# Shaping a minibinder against a TonB C-terminal domain

How can a small protein cover a surface where hydrocarbon side chains lie beside polar and charged groups? Nonpolar groups gain from burial, while polar ones need water or a partner to replace it. That is the problem at this site on a TonB C-terminal domain-containing protein from Hyphomicrobiales, where a helix runs beside loops and strands. All structures and binding effects here come from modeling, and none has been tested by experiment.

The target sequence: MGAAFQSCWRAPPGSAGSRITLRFGLSASGELKGPPRATFSALAGRAEDQRAFVAAALTAIARCTPLVMREDLARVVASRVLTVTFSAPVRGLDI

The starting binder, 85 residues long: DEFEEEFREFEEELKNFPELESEVRRVLETGERSILIMMRGDVTFVVFLEKKSENTAKLDVVLLRFVNGEPRQEMKSYEKELPSR

The two are predicted to dock like this:
Amino acid sequence: MGAAFQSCWRAPPGSAGSRITLRFGLSASGELKGPPRATFSALAGRAEDQRAFVAAALTAIARCTPLVMREDLARVVASRVLTVTFSAPVRGLDI
Amino acid sequence: DEFEEEFREFEEELKNFPELESEVRRVLETGERSILIMMRGDVTFVVFLEKKSENTAKLDVVLLRFVNGEPRQEMKSYEKELPSR
């Protein structure tokens, strides 16, 4: 499940070292069911960088929803709370 | 302004929204920064809470709207004071 949202994730400039865990639900149609909760965050950089990082995480969720799923999987997912972690690794060079 | 009405709505919620008040109280008690996410219609409110003083929290509010999959955003800062009890 997390891998699907990772495909829509793009770490913004200045976000190295930041990490956030979002907890949320999806409807049977794969739409976001209510607002995500930030159950953990470790934000680095200036406040502007931190806000951009969190906004990018929410953008990733928005870009990947509605999440396309098989009908039987959709029923299971709609009954559960999902947890997805977005992080921007601390590396000197991005390759 | 693209978000003028939405910021006005958020300002009304600052007065009496139990989840926001609960999170502000928690931030004031612990001193830990927090992120509260709220959704109204097609707009997402990302509230960054930080303790400013014993009774007052700073709230940086980012509003997000997605147009054709692209984020549109604007930010305002507020303060929320809780009464001493």

The binder presents a four-stranded sheet to the target. Each candidate is made from the current lead, initially the starting design, and compared with it. All substitutions are in the binder.

## 1. What do I35A, F66G and E70Q do together?

Predicted binding is greatly reduced, and the starting design remains the lead. Binder I35, on the first strand, lies against target A38 and V54, while F66, on the third, covers target T59 and A62. E70 has no lasting contact. The candidate cannot be placed reliably on the target, so its contacts are unknown. Stripping nonpolar surface from two places is a plausible cause, and glycine may weaken the strand, but the three effects cannot be separated.

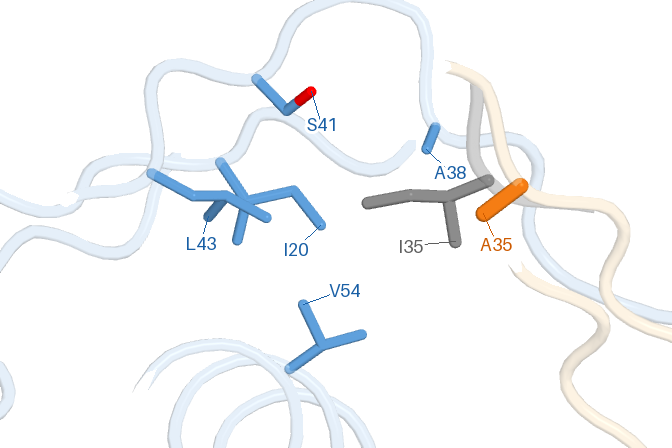
I35A laid onto the earlier design's pose, with the old side chain gray, the new one orange and target I20, A38, S41, L43 and V54 blue. In every panel, a dashed line is a polar contact in that particular model; the discussion ignores those that don't recur across predictions.

## 2. What follows from T44F?

This substitution is predicted to be advantageous, and the candidate becomes the current lead. Threonine, on the second strand, only grazes target L58, whereas phenylalanine reaches target L32, P36 and L58. The ring probably fills a nonpolar space between loop and helix that threonine leaves open. Nearby, binder M39 gains contact with target G34, and binder V46 loses its close fit to L58.

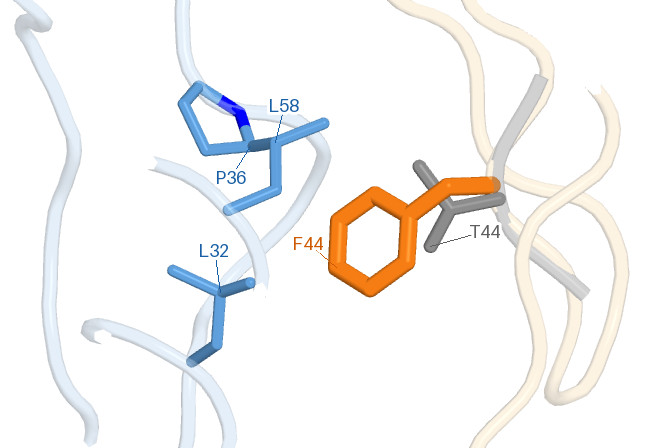
T44F with target L32, P36 and L58.

## 3. How does E70A fare?

Predicted binding is essentially unchanged, and the lead stays. The glutamate, on the fourth strand, just brushes target R63, and alanine makes no persistent contact. Opposite charges that hardly meet seem to contribute little.

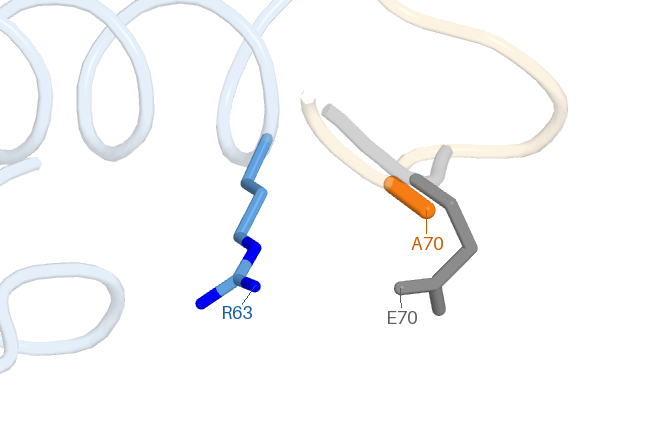
E70A with target R63.

## 4. What is the effect of F66I?

By the model, this candidate is more likely to bind, and it takes over as the current lead. Isoleucine keeps phenylalanine's contacts with target T59 and A62, and binder P71 now also rests against T59. The smaller side chain may let the sheet settle closer to the helix, and its branching at the beta carbon suits a strand.

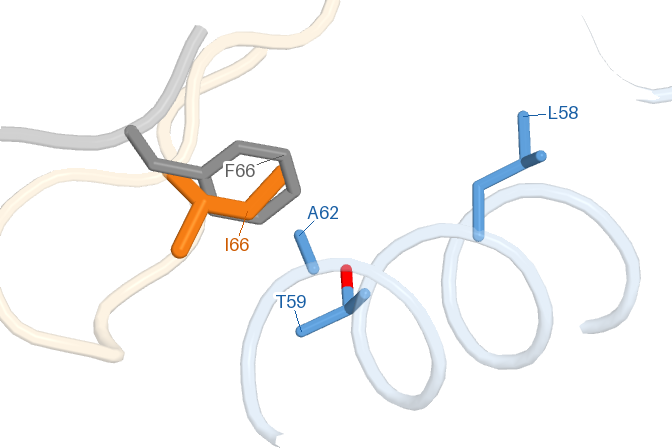
F66I with target L58, T59 and A62.

## 5. What comes of combining E9V, V46I and I66V?

Predicted binding is improved, and all three substitutions are carried forward. On the second strand, binder V46 only skims target V54 and L58, while the longer I46 fits against A55 and L58. V66 preserves the contacts with target T59 and A62. Position 9, in the binder's first helix, engages the target in neither form. Better filling at position 46 is an attractive explanation, but no substitution is tested alone.

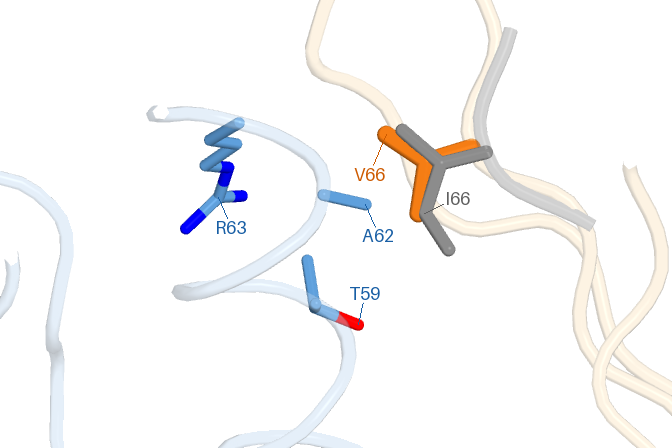
I66V with target T59, A62 and R63.

## 6. How does T56R compare?

The substitution is predicted to be tolerated, with no gain, and is not kept. Neither threonine nor arginine at this third-strand position holds a contact with the target, so the added charge appears to have little to act on.

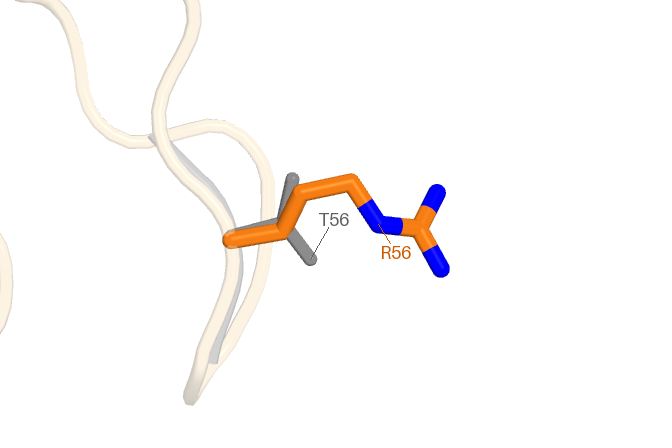
T56R, with no target residue close enough to draw.

## 7. What happens with E19A, I35K and D60E?

The model makes this candidate far less likely to bind, and the lead stands. In the lead, binder I35 lies against target V54, D60 forms a salt bridge with target R51, and E19, in the second helix, brushes target R37.

The candidate adopts a different pose. K35 lies against target A62 and hydrogen-bonds to the backbone of A62 and T65, as well as to the T65 side chain. E60 rests on target P35, and A19 has no lasting contact. A charge at nonpolar position 35 may upset the original arrangement, though the other substitutions could contribute. New hydrogen bonds are no guarantee of a better design.

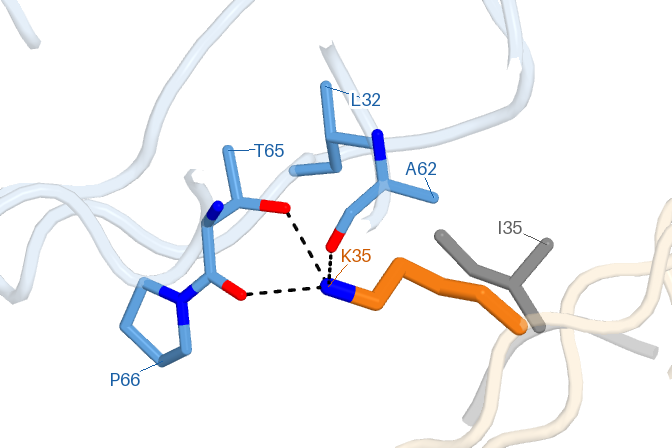
I35K, with the old binder laid onto the new pose, and target L32, A62, T65 and P66.

## 8. What does S84P do?

Predicted binding stays about level, so the lead keeps serine. This position in the binder's tail makes no regular contact before or after. Proline restricts the backbone, but that seems to matter little here.

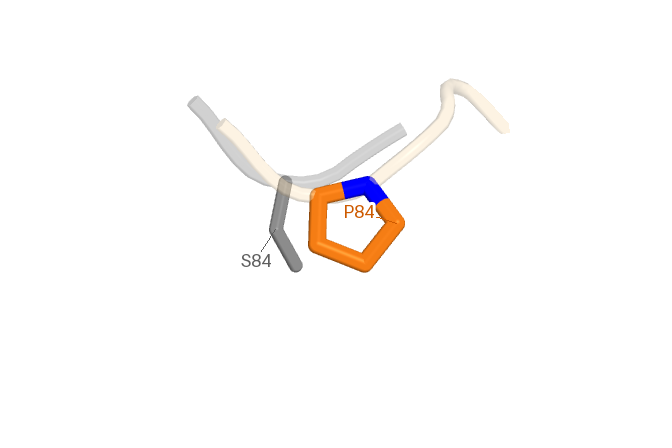
S84P, with no target residue near enough to show.

## 9. What is the result of F48E?

This substitution is predicted to be damaging and is dropped. Phenylalanine, on the second strand, lies against target R51 and V54, while glutamate makes only glancing contact with Q50 and R51 and forms no salt bridge. Binder R33 gains a hydrogen bond to target Q50, and binder I35 and I46 gain contacts with target A38 and V54, respectively, without making up the loss. Arginine has a hydrocarbon stem and a flat head, and here a ring against it seems more useful than an opposite charge.

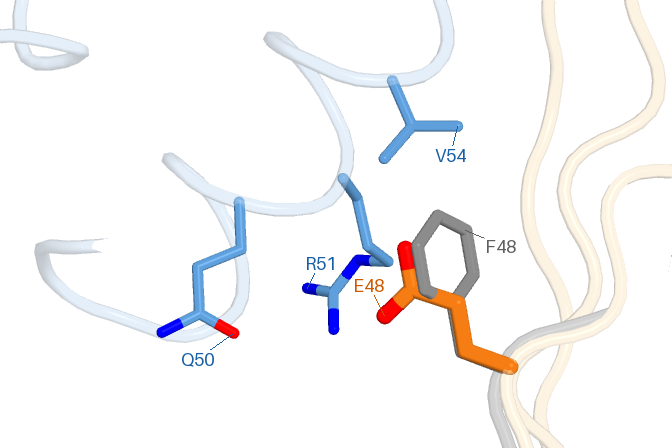
F48E with target Q50, R51 and V54.

## 10. Where does S34G leave the design?

By the model, it is about as likely to bind as before, and the lead is retained. Neither residue at this first-strand position holds a target contact. The neighboring binder I35 trades target V54 for A38, exchanging one nonpolar partner for another at no evident cost.

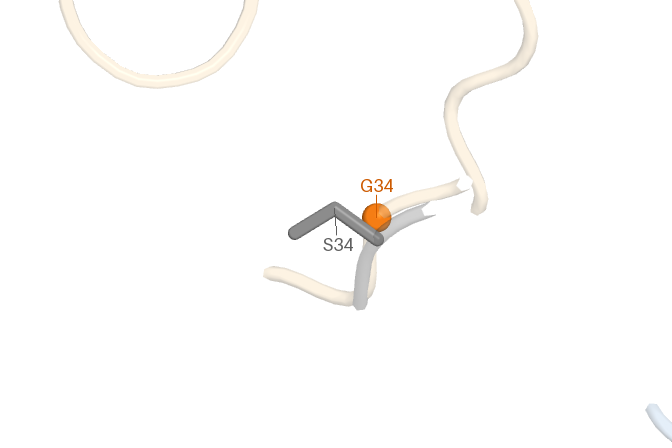
S34G, with no target residue within drawing range.

## 11. How do M39R, F48I and Q73M fare together?

Predicted binding is reduced, and none is kept. Binder M39, on the first strand, spreads across target L32, G34 and P35, whereas arginine offers a hydrogen bond to the L32 backbone instead. I48 keeps contact with target R51 but lacks phenylalanine's reach to V54. On the fourth strand, M73 settles against target A55, which glutamine only grazes.

Binder R33, I35 and I46 also pick up target L43, A38 and V54, respectively. The lost nonpolar coverage at 39 and 48 probably outweighs these gains, though the share of each is unknown.

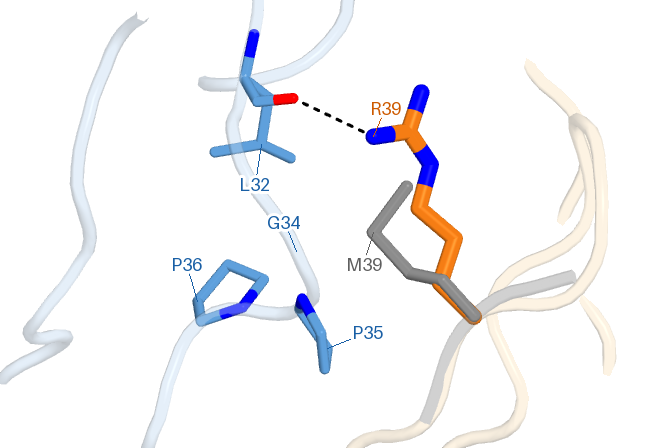
M39R with target L32, G34, P35 and P36.

## 12. What does Q73L do alone?

It is predicted to be tolerated without benefit, so glutamine stays. Leucine turns a faint contact with target A55 into a closer one. Alanine offers little surface, which may be why covering it from this position adds so little.

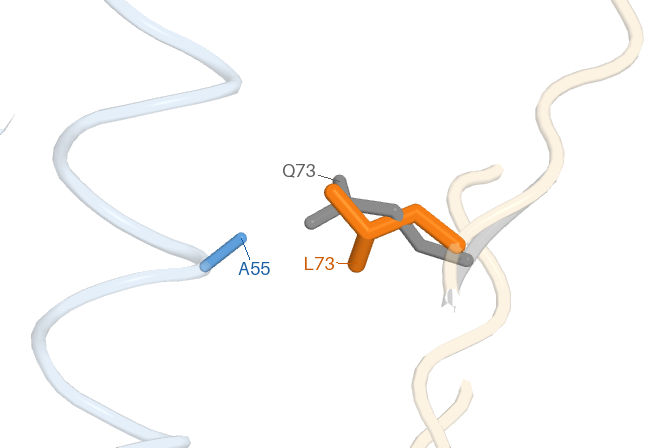
Q73L with target A55.

## 13. What follows from I37Q?

The substitution is predicted to be severely damaging and is discarded. Isoleucine, on the first strand, fits against target P36 and L58. Glutamine gives up both and hydrogen-bonds to the backbone of target A38. The disturbance spreads, as binder I35 loses target V54 and binder V62 loses target R51. Since this is a single substitution, it strongly suggests that position 37 is a nonpolar anchor that a hydrogen bond cannot replace.

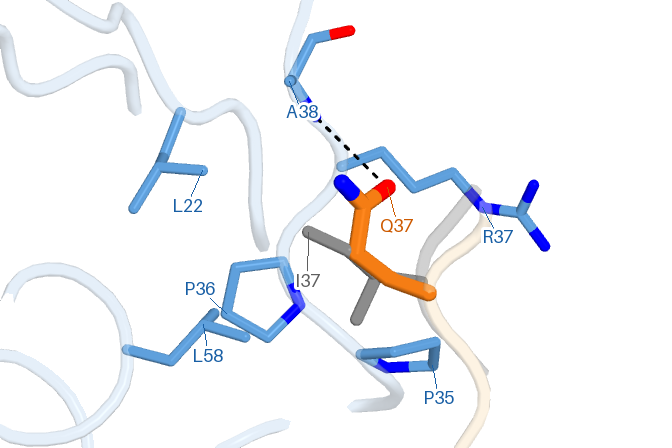
I37Q with target L22, P35, P36, R37, A38 and L58.

## 14. What is the effect of D60N?

Predicted binding is about the same, and the lead keeps aspartate. On the third strand, D60 forms a salt bridge with target R51, which the neutral asparagine merely brushes. The bridge thus appears dispensable, perhaps because pairing the charges only just repays the cost of drawing them from water.

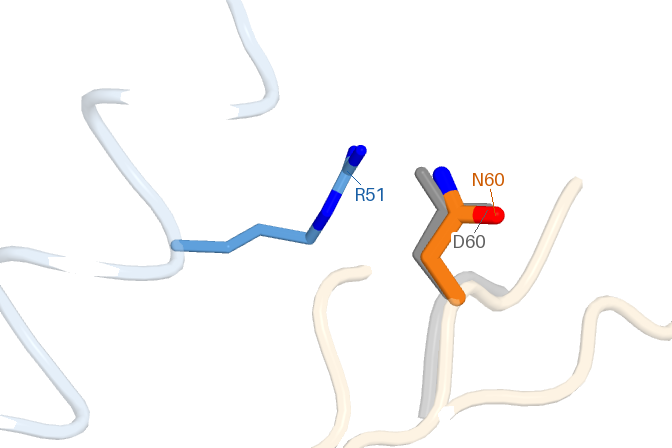
D60N with target R51.

## 15. What happens with R33S, M39S and G69Y?

This candidate is less likely to bind, by the model, and is set aside. Its pose shifts. S39 loses methionine's contacts with target L32, G34 and P35. Binder loop residue G69 hydrogen-bonds through its backbone to target R63, but Y69 loses that bond and only skims target S41. In another binder loop, position 33 exchanges a slight contact with target Q50 for slight ones with E31 and L32. Either the lost methionine or the lost glycine, which permits unusual backbone angles, could be responsible; neither is isolated.

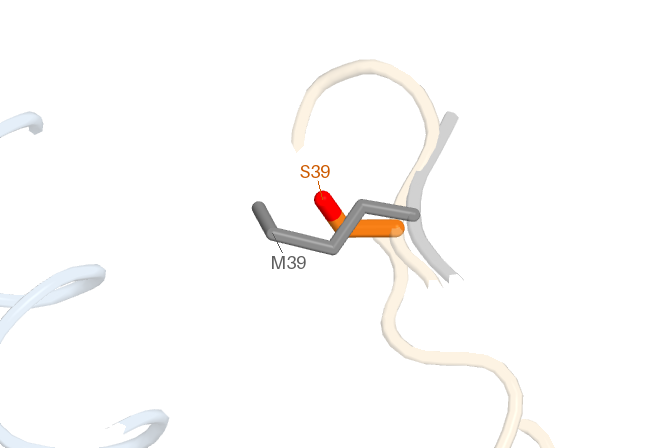
M39S, with the old binder laid onto the new pose and no target residue close enough to draw.

## 16. How does D1S compare?

Predicted binding is improved, and this candidate becomes the current lead. The substitution removes a negative charge from the binder's N-terminus. Neither aspartate nor serine holds a contact with the target, so the contacts do not explain the gain.

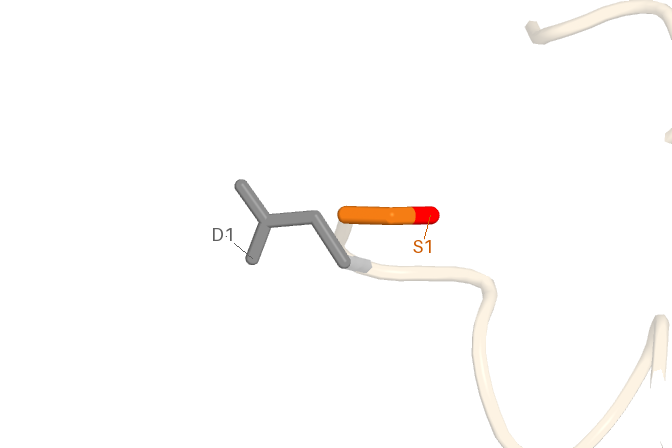
D1S, with no target residue near enough to appear.

## 17. What comes of I46F?

The model predicts that it is damaging, and isoleucine stays. Phenylalanine keeps the contacts with target A55 and L58 and adds V54, while binder F48 gains target Q50. However, binder I35 loses its contact with V54. The ring may crowd a space that isoleucine already fills, displacing its neighbors.

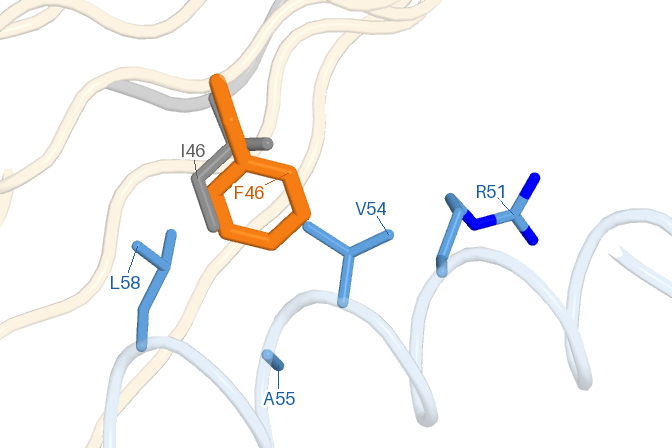
I46F with target R51, V54, A55 and L58.

## What this target wants from a binder

The best design overall is candidate 16, which differs from the start by D1S, E9V, T44F, V46I and F66V. It is predicted to be far more likely to bind than the starting design, and its interface is modeled with confidence.

Its sequence: SEFEEEFRVFEEELKNFPELESEVRRVLETGERSILIMMRGDVFFIVFLEKKSENTAKLDVVLLRVVNGEPRQEMKSYEKELPSR

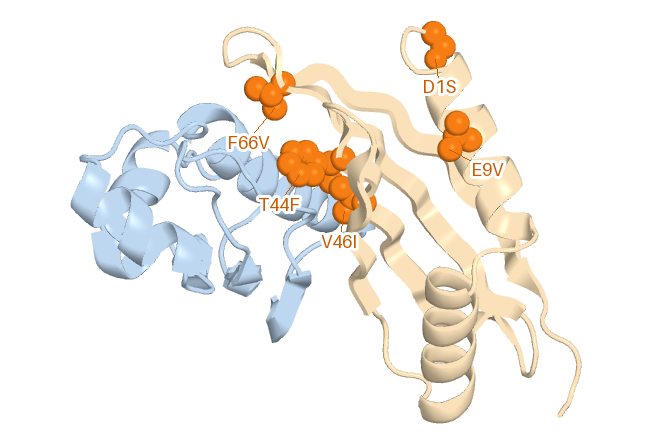
The final complex, with the target pale blue, the binder pale orange and side chains that differ from the start shown as orange spheres.

The predictions favor a nonpolar sheet face with side chains sized to their spaces. Binder I37, F44, I46 and L64 converge on target L58, with I37 and F44 also reaching P36. The clearest evidence supports isoleucine at 37 and aromatic rings at 44 and 48, the latter against target R51 and V54. Medium or small branched side chains suit 46 and 66, where phenylalanine fares less well.

Binder I35 against target V54, M39 across the target loop and G69 beside target R63 seem worth keeping, although they are changed only in combinations. Binder V62 and M75 against target R51, and P71 against target T59, complete the interface but, like L64, are never varied. The charges at binder positions 60 and 70 appear optional.

Above all, the predictions argue against trading nonpolar contact for a hydrogen bond or a nearby opposite charge, and against adding bulk where the sheet already fits.